User: The target is a pectinesterase inhibitor domain-containing protein from Musaceae.

Target sequence: MLPRRAAPHPAGEAAAGTYAPRDAANSSPNINYDFCVAELLPYPGSRSADQKSLTVIAATLAKDKTTSASAKVKSLLARTSDPKTKQCLESCGSVYEDLLSDLNTSIPAIKEGRLVDAKTYLSAAVDEPDTCEDDFKELKVPSPLTKEDSDLTQMCTIALAFTNMLG

Starting binder: MKNEREFVMSLAGKKIRVIIKSENKEELDKIFLLVMLAAVKFEMDIEKGDEEEVDFETIKKYLEDVIIEYNDDDSDVELIVEEVD

In silico complex, binder last:
Amino acid sequence: MLPRRAAPHPAGEAAAGTYAPRDAANSSPNINYDFCVAELLPYPGSRSADQKSLTVIAATLAKDKTTSASAKVKSLLARTSDPKTKQCLESCGSVYEDLLSDLNTSIPAIKEGRLVDAKTYLSAAVDEPDTCEDDFKELKVPSPLTKEDSDLTQMCTIALAFTNMLG
Amino acid sequence: MKNEREFVMSLAGKKIRVIIKSENKEELDKIFLLVMLAAVKFEMDIEKGDEEEVDFETIKKYLEDVIIEYNDDDSDVELIVEEVD
Repeated sequence: MLPRRAAPHPAGEAAAGTYAPRDAANSSPNINYDFCVAELLPYPGSRSADQKSLTVIAATLAKDKTTSASAKVKSLLARTSDPKTKQCLESCGSVYEDLLSDLNTSIPAIKEGRLVDAKTYLSAAVDEPDTCEDDFKELKVPSPLTKEDSDLTQMCTIALAFTNMLG
Repeated sequence: MKNEREFVMSLAGKKIRVIIKSENKEELDKIFLLVMLAAVKFEMDIEKGDEEEVDFETIKKYLEDVIIEYNDDDSDVELIVEEVD
């Protein structure tokens, strides 16, 4: 129930009067609708996409963001002297390789209607950015990738949810 | 002639048909995306296992309310939400 307009914030609007979403008061890590619209709407082909194509676009956009995050890791490694931060960045680089592999496997599965396979790989993809963030937490150093990992989790979650809606 | 999109999605254990009509193709395509994202939010907000089955009218109202909040008073946009057996 994200308000689209800046002024109204009626979290308890008509939807809450009959059925309140369970997380309304304690929002979980949420899909940010403005972020998702801003990412998906201008992506090539999204405006003419059917449900399957939109699902592929979400997964492909996640791939593009993973590639960018990997490039950021390489750039940060070249500039970082702190050994703990370097260790975490190297671990995140490996996580992003796994994420790319999962997305590369899920996309053909979506296109071919192999939805059980697609859900399996997308479920793994959803969890992988948190692994990167957890490494920074364990070593008690600040993560320079928190935005990237949040964006990846959101886009992978959208792709998984769209896949579930296909069948 | 109005542009139209029709699709069926699995949502909250039901099959939901959605039909969107508009003379403005850009508006139609944007509403389609918003409906898909609203459905995702709805599914995430209900937690399976802890809820009684959600009836169709609750789903329909949720989707209609999200579109109303977005729609800038364009009387051309028509959203039809139906349950499929």

All structures and outcomes here are computed predictions, untested by experiment.

What happens when the first trial changes binder leucine 33 to phenylalanine and lysine 61 to arginine?

Advisor: This is expected to be a weaker binder, so the starting design remains the parent. Phe33 meets the same target residues as leucine, Val37, Leu40, Leu41 and Leu54, but the binder shifts and its neighbouring residues lose contacts. The ring may be too bulky. Position 61 has no steady contact either way, though its effect is not isolated.

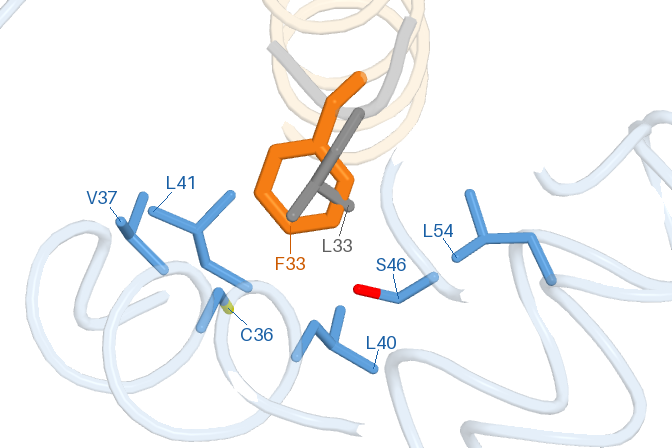
Leucine 33 to phenylalanine near target Val37, Leu40 and Leu41, with the old side chain gray, the new orange and target residues blue. These views use one predicted model apiece and draw its polar contacts as dashes; the discussion ignores those that don't recur across predictions.

User: And valine 40 to alanine?

Advisor: A stronger binder is expected, and it becomes the parent. In the binder's first helix, valine touches target Ile158, Ala161, Phe162 and Met165, while alanine touches only Phe162. The smaller group may let the helix settle better: binder Met36 gains target Met165, and binder Lys41 moves from target Tyr33 to Asn30 and Ile31.

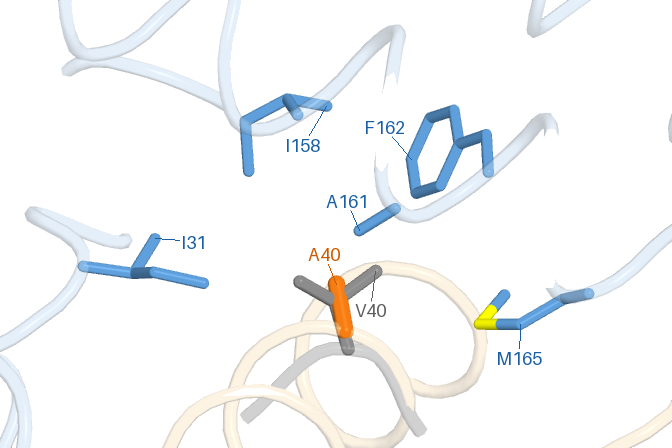
Valine 40 to alanine near target Ile158, Phe162 and Met165.

User: What about alanine 39 to proline with glutamate 69 to tyrosine?

Advisor: The pair is expected to make a far weaker binder and is dropped. Position 39 still touches target Met165, and Tyr69 gains target Pro3, but binder Ser10 and Met44 lose packing against target Met165 and Thr157, respectively. Proline lacks a backbone amide hydrogen and plausibly distorts the first helix, although either mutation could contribute.

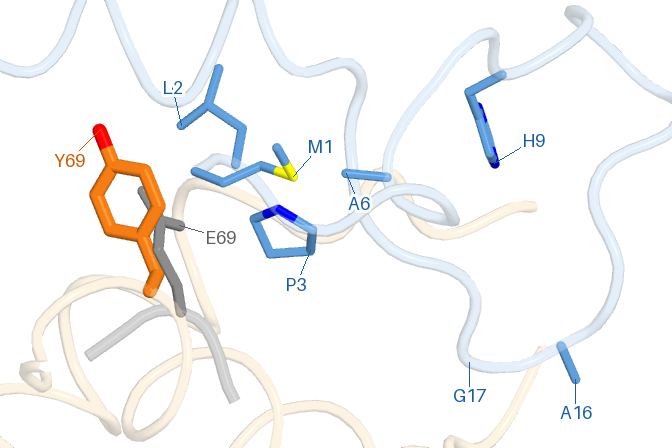
Glutamate 69 to tyrosine near target Pro3.

User: Arginine 5 to histidine, with lysine 48 to valine?

Advisor: Predicted binding is about the same, so the parent stays. In the first strand, His5 loses arginine's hydrogen bonds to the backbone of target Arg47 and Ala49. Val48 extends lysine's contact with target Ser28 to Asn26 and Ser27, perhaps compensating.

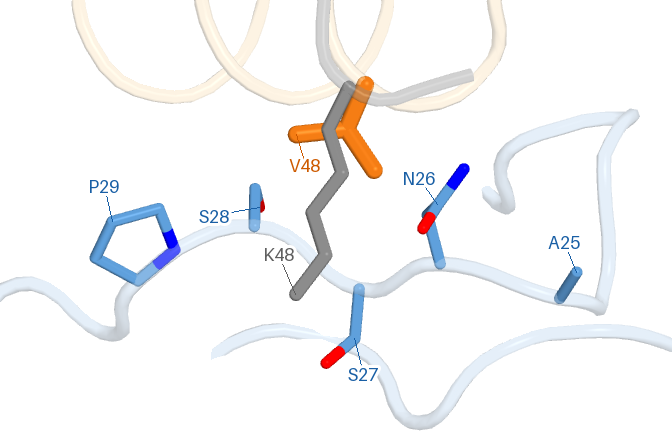
Lysine 48 to valine near target Asn26, Ser27 and Ser28.

User: How do serine 10 to leucine and leucine 37 to phenylalanine fare?

Advisor: They are expected to give a weaker binder, and neither is kept. Leu10 retains the backbone hydrogen bond with target Met165 but loses serine's bond to Gly167. Phe37 trades target Phe162 for Asn32, while binder Leu33 loses target Val37 and Leu40. The ring may push the helix out of place, but this trial cannot separate the mutations.

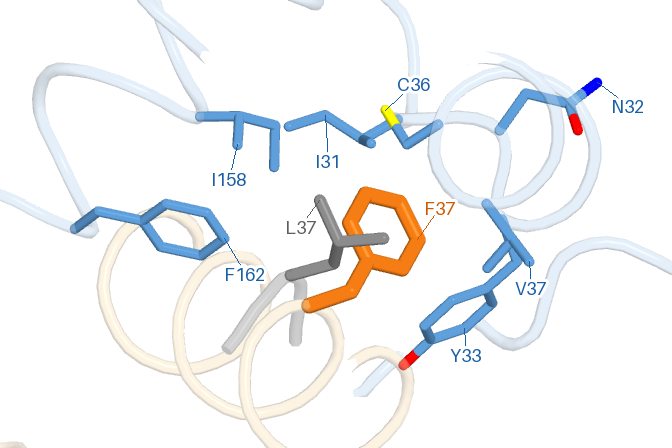
Leucine 37 to phenylalanine near target Tyr33, Cys36 and Ile158.

User: And phenylalanine 32 to glutamine?

Advisor: This variant is expected to be a weaker binder than the parent, which stays. Phenylalanine rests against target Gln51, whereas glutamine only grazes Ala49. Despite new contacts elsewhere, the binder's first strand loses its hydrogen bonds to target Arg47 and Ala49 and its packing against Gln51. The ring probably helps support this edge of the interface.

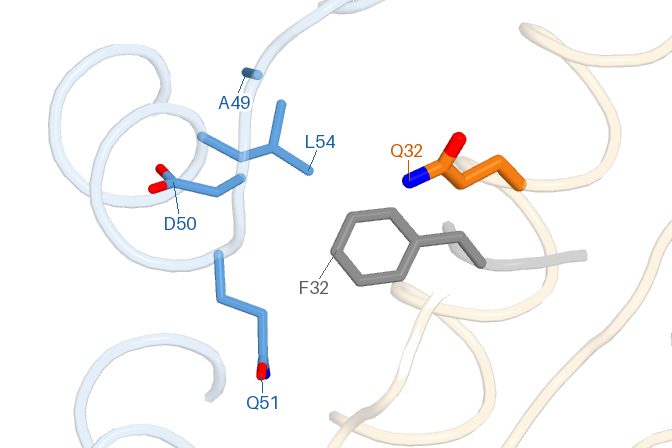
Phenylalanine 32 to glutamine near target Ala49 and Gln51.

User: What does lysine 41 to glutamate do?

Advisor: No real change in binding is expected, and it is not kept. Glutamate retains target Ile31, gives up Asn30, and both touches and hydrogen-bonds to Tyr33, apparently an even exchange.

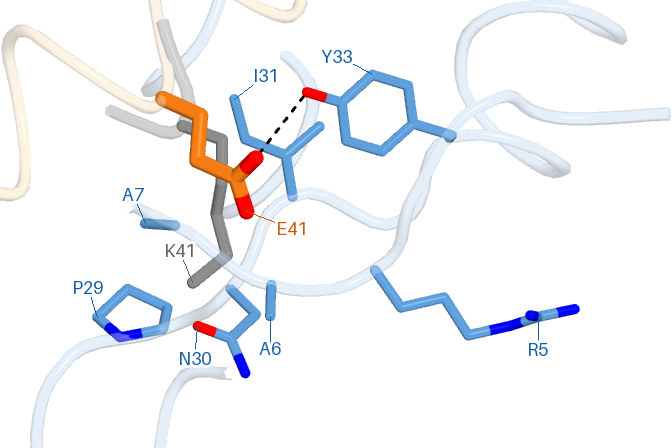
Lysine 41 to glutamate near target Asn30, Ile31 and Tyr33.

User: What about lysine 30 to tyrosine with lysine 41 to aspartate?

Advisor: The result is expected to be a stronger binder, and both mutations join Ala40 in the parent. Tyr30 lies against target Leu41, as lysine does. Where Lys41 simply touches target Asn30 and Ile31, Asp41 forms a salt bridge with target Arg22, hydrogen-bonds to Asn30 and Tyr33, and touches Pro29. Binder Leu34 also gains target Tyr19. The short carboxylate seems suited to this polar loop, although Tyr30 may share the credit.

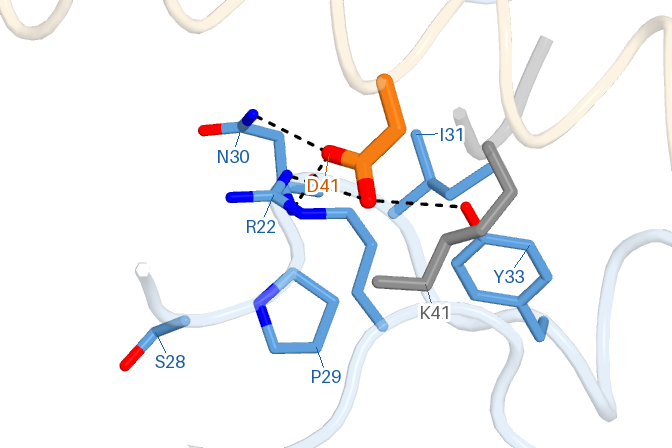
Lysine 41 to aspartate near target Arg22, Asn30 and Tyr33.

User: Aspartate 45 to leucine?

Advisor: It is expected to bind about as well as the parent, which stays. Leucine gives up a salt bridge with target Arg22 and a hydrogen bond to Asn30, only brushing that loop. Those bonds appear dispensable, perhaps because water competes for them.

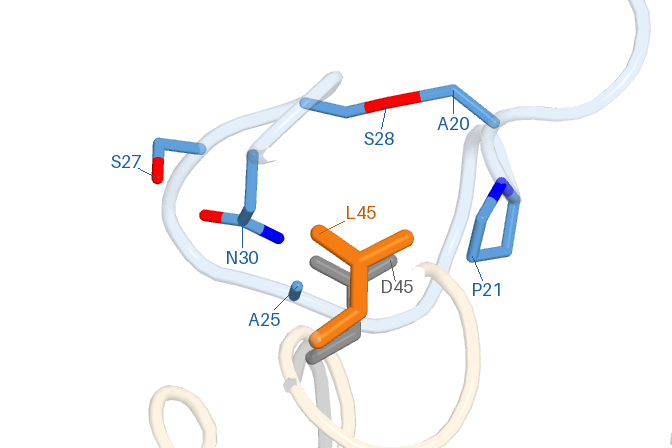
Aspartate 45 to leucine near target Ser28 and Asn30, with the old binder laid onto the new pose.

User: What if aspartate 29 to proline accompanies aspartate 45 to leucine?

Advisor: Expected binding is again similar, and neither is adopted. Pro29 keeps aspartate's contact with target Arg47, and Leu45 loses the same polar bonds. The binder shifts, its Lys48 gaining packing against target Asn30 while its Ala40 leaves target Phe162.

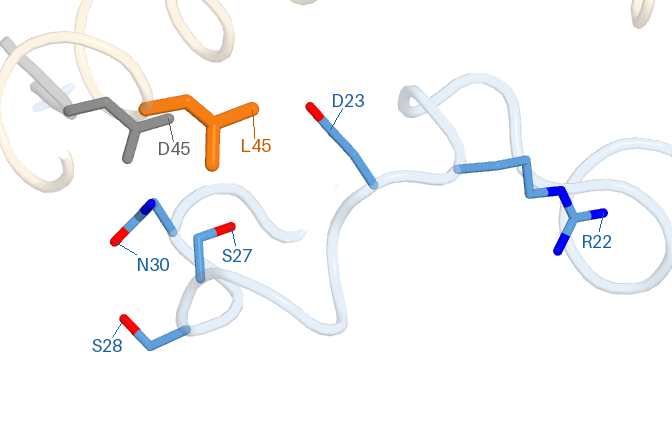
Aspartate 45 to leucine near target Arg22 and Asn30.

User: And serine 10 to histidine with aspartate 45 to leucine?

Advisor: The prediction is a comparable binder, leaving the parent in place. Leu45 again loses the bonds to target Arg22 and Asn30. His10 preserves serine's packing against target Met165 and Gly167, along with the backbone hydrogen bond to Met165, which needs no particular side chain.

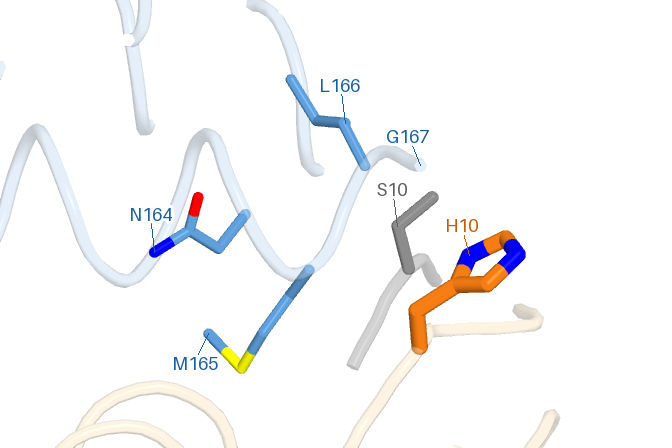
Serine 10 to histidine near target Met165 and Gly167.

User: How about methionine 9 to leucine with valine 66 to lysine?

Advisor: Neither a stronger nor a weaker binder is expected, so the parent stays. Leu9 supplies the same hydrophobic contact with target Met165. In the second helix, Lys66 loses valine's backbone hydrogen bond to target Tyr19 and only skims Tyr33, with no evident cost.

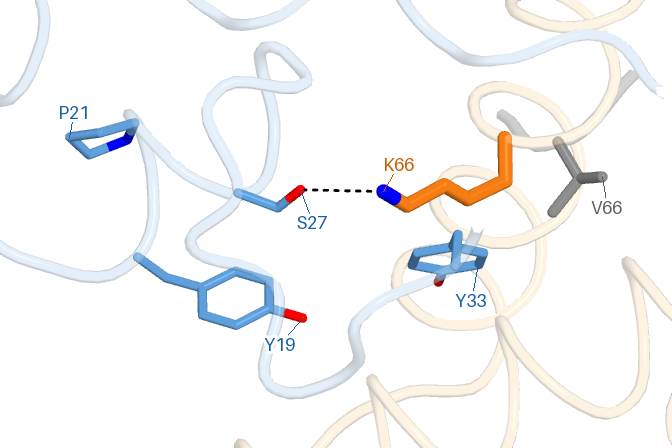
Valine 66 to lysine near target Tyr19 and Tyr33.

User: What does serine 10 to histidine do alone?

Advisor: Predicted strength is essentially unchanged, and serine stays. Histidine keeps the contacts with target Met165 and Gly167 and adds Leu166, apparently without benefit.

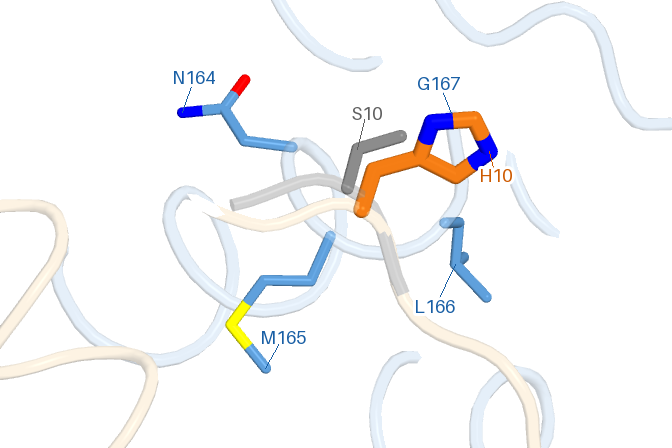
Serine 10 to histidine near target Met165, Leu166 and Gly167.

User: Leucine 37 to valine, with tyrosine 62 to histidine?

Advisor: A weaker binder is expected, so both are dropped. Val37 keeps target Tyr33, Cys36 and Ile158 but no longer reaches Ile31 or Phe162. Binder position 62 moves from target Arg22 to Pro21. Valine is shorter and less favourable in helices, which may explain the decline, though His62 could also matter.

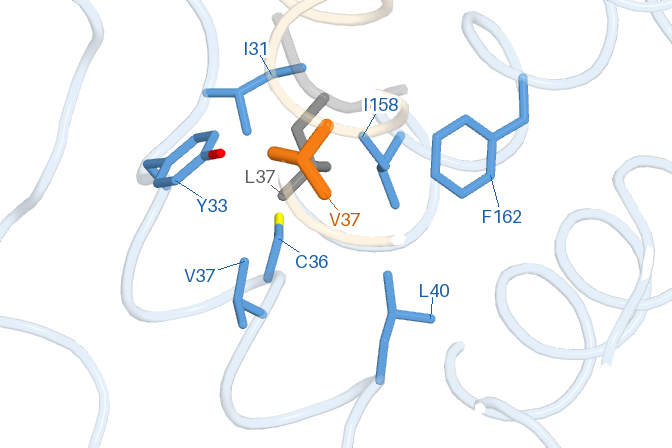
Leucine 37 to valine near target Ile31, Ile158 and Phe162.

User: And glutamate 47 to asparagine?

Advisor: This is expected to match the parent and is not kept. Glutamate has no steady target contact, and asparagine scarcely reaches target Asn164, suggesting a peripheral position.

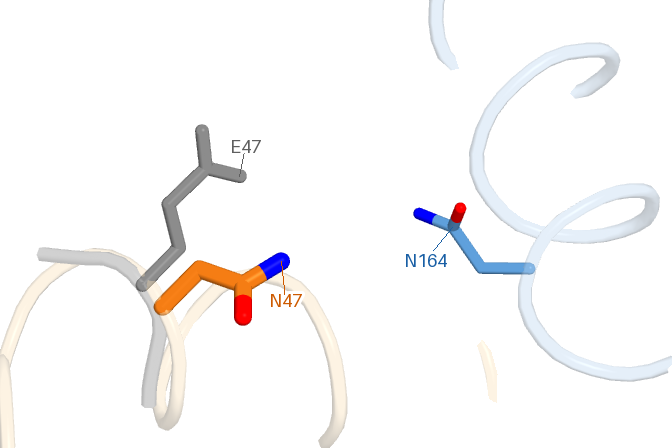
Glutamate 47 to asparagine near target Asn164.

User: What about tyrosine 70 to lysine?

Advisor: Binding is predicted to be much the same, and the parent stands. Tyrosine's glancing contacts with target Pro3, Arg4, Arg5 and Tyr19 give way to lysine lying against target Tyr33. Binder Leu34 loses target Tyr19, possibly offsetting that gain.

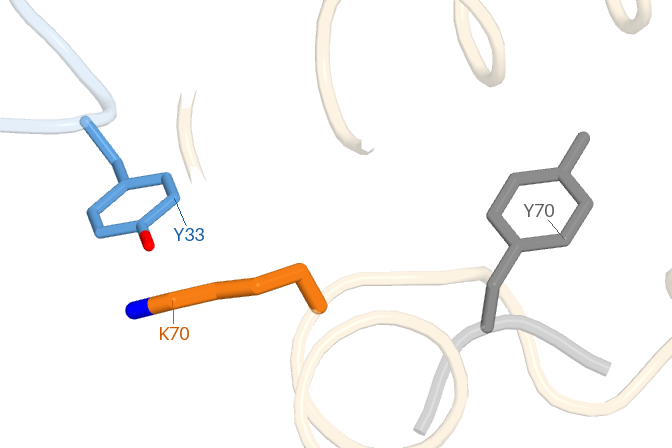
Tyrosine 70 to lysine near target Tyr33, with the old binder laid onto the new pose.

User: Which design is best overall, and what does this target want?

Advisor: The best carries lysine 30 to tyrosine, valine 40 to alanine and lysine 41 to aspartate. It is expected to be a far stronger binder than the start, and its interface is confidently predicted.

Final binder: MKNEREFVMSLAGKKIRVIIKSENKEELDYIFLLVMLAAADFEMDIEKGDEEEVDFETIKKYLEDVIIEYNDDDSDVELIVEEVD

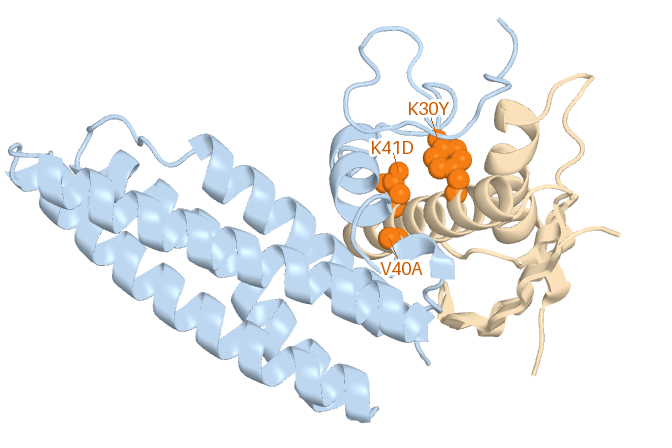
The final complex, with the target pale blue, the binder pale orange and the mutated side chains as orange spheres.

The predictions favor a helix with closely fitted hydrophobic side chains. Binder Leu33 covers target Val37, Leu40 and Leu41, while binder Met36 and Leu37 gather around target Phe162. Small alanine is preferred to valine at binder position 40, and phenylalanine to glutamine at 32. Beside this core, they favor Asp41 facing target Arg22, Asn30 and Tyr33, a gain seen only together with binder Tyr30. The binder's strand holds target Gln51 and Met165 partly through backbone hydrogen bonds, and accepts serine or histidine at position 10.

Mutations at binder positions 45, 47 and 70 make little predicted difference. The predictions disfavor phenylalanine at 33 or 37, valine at 37 and especially proline at 39, though each appears only alongside a second mutation.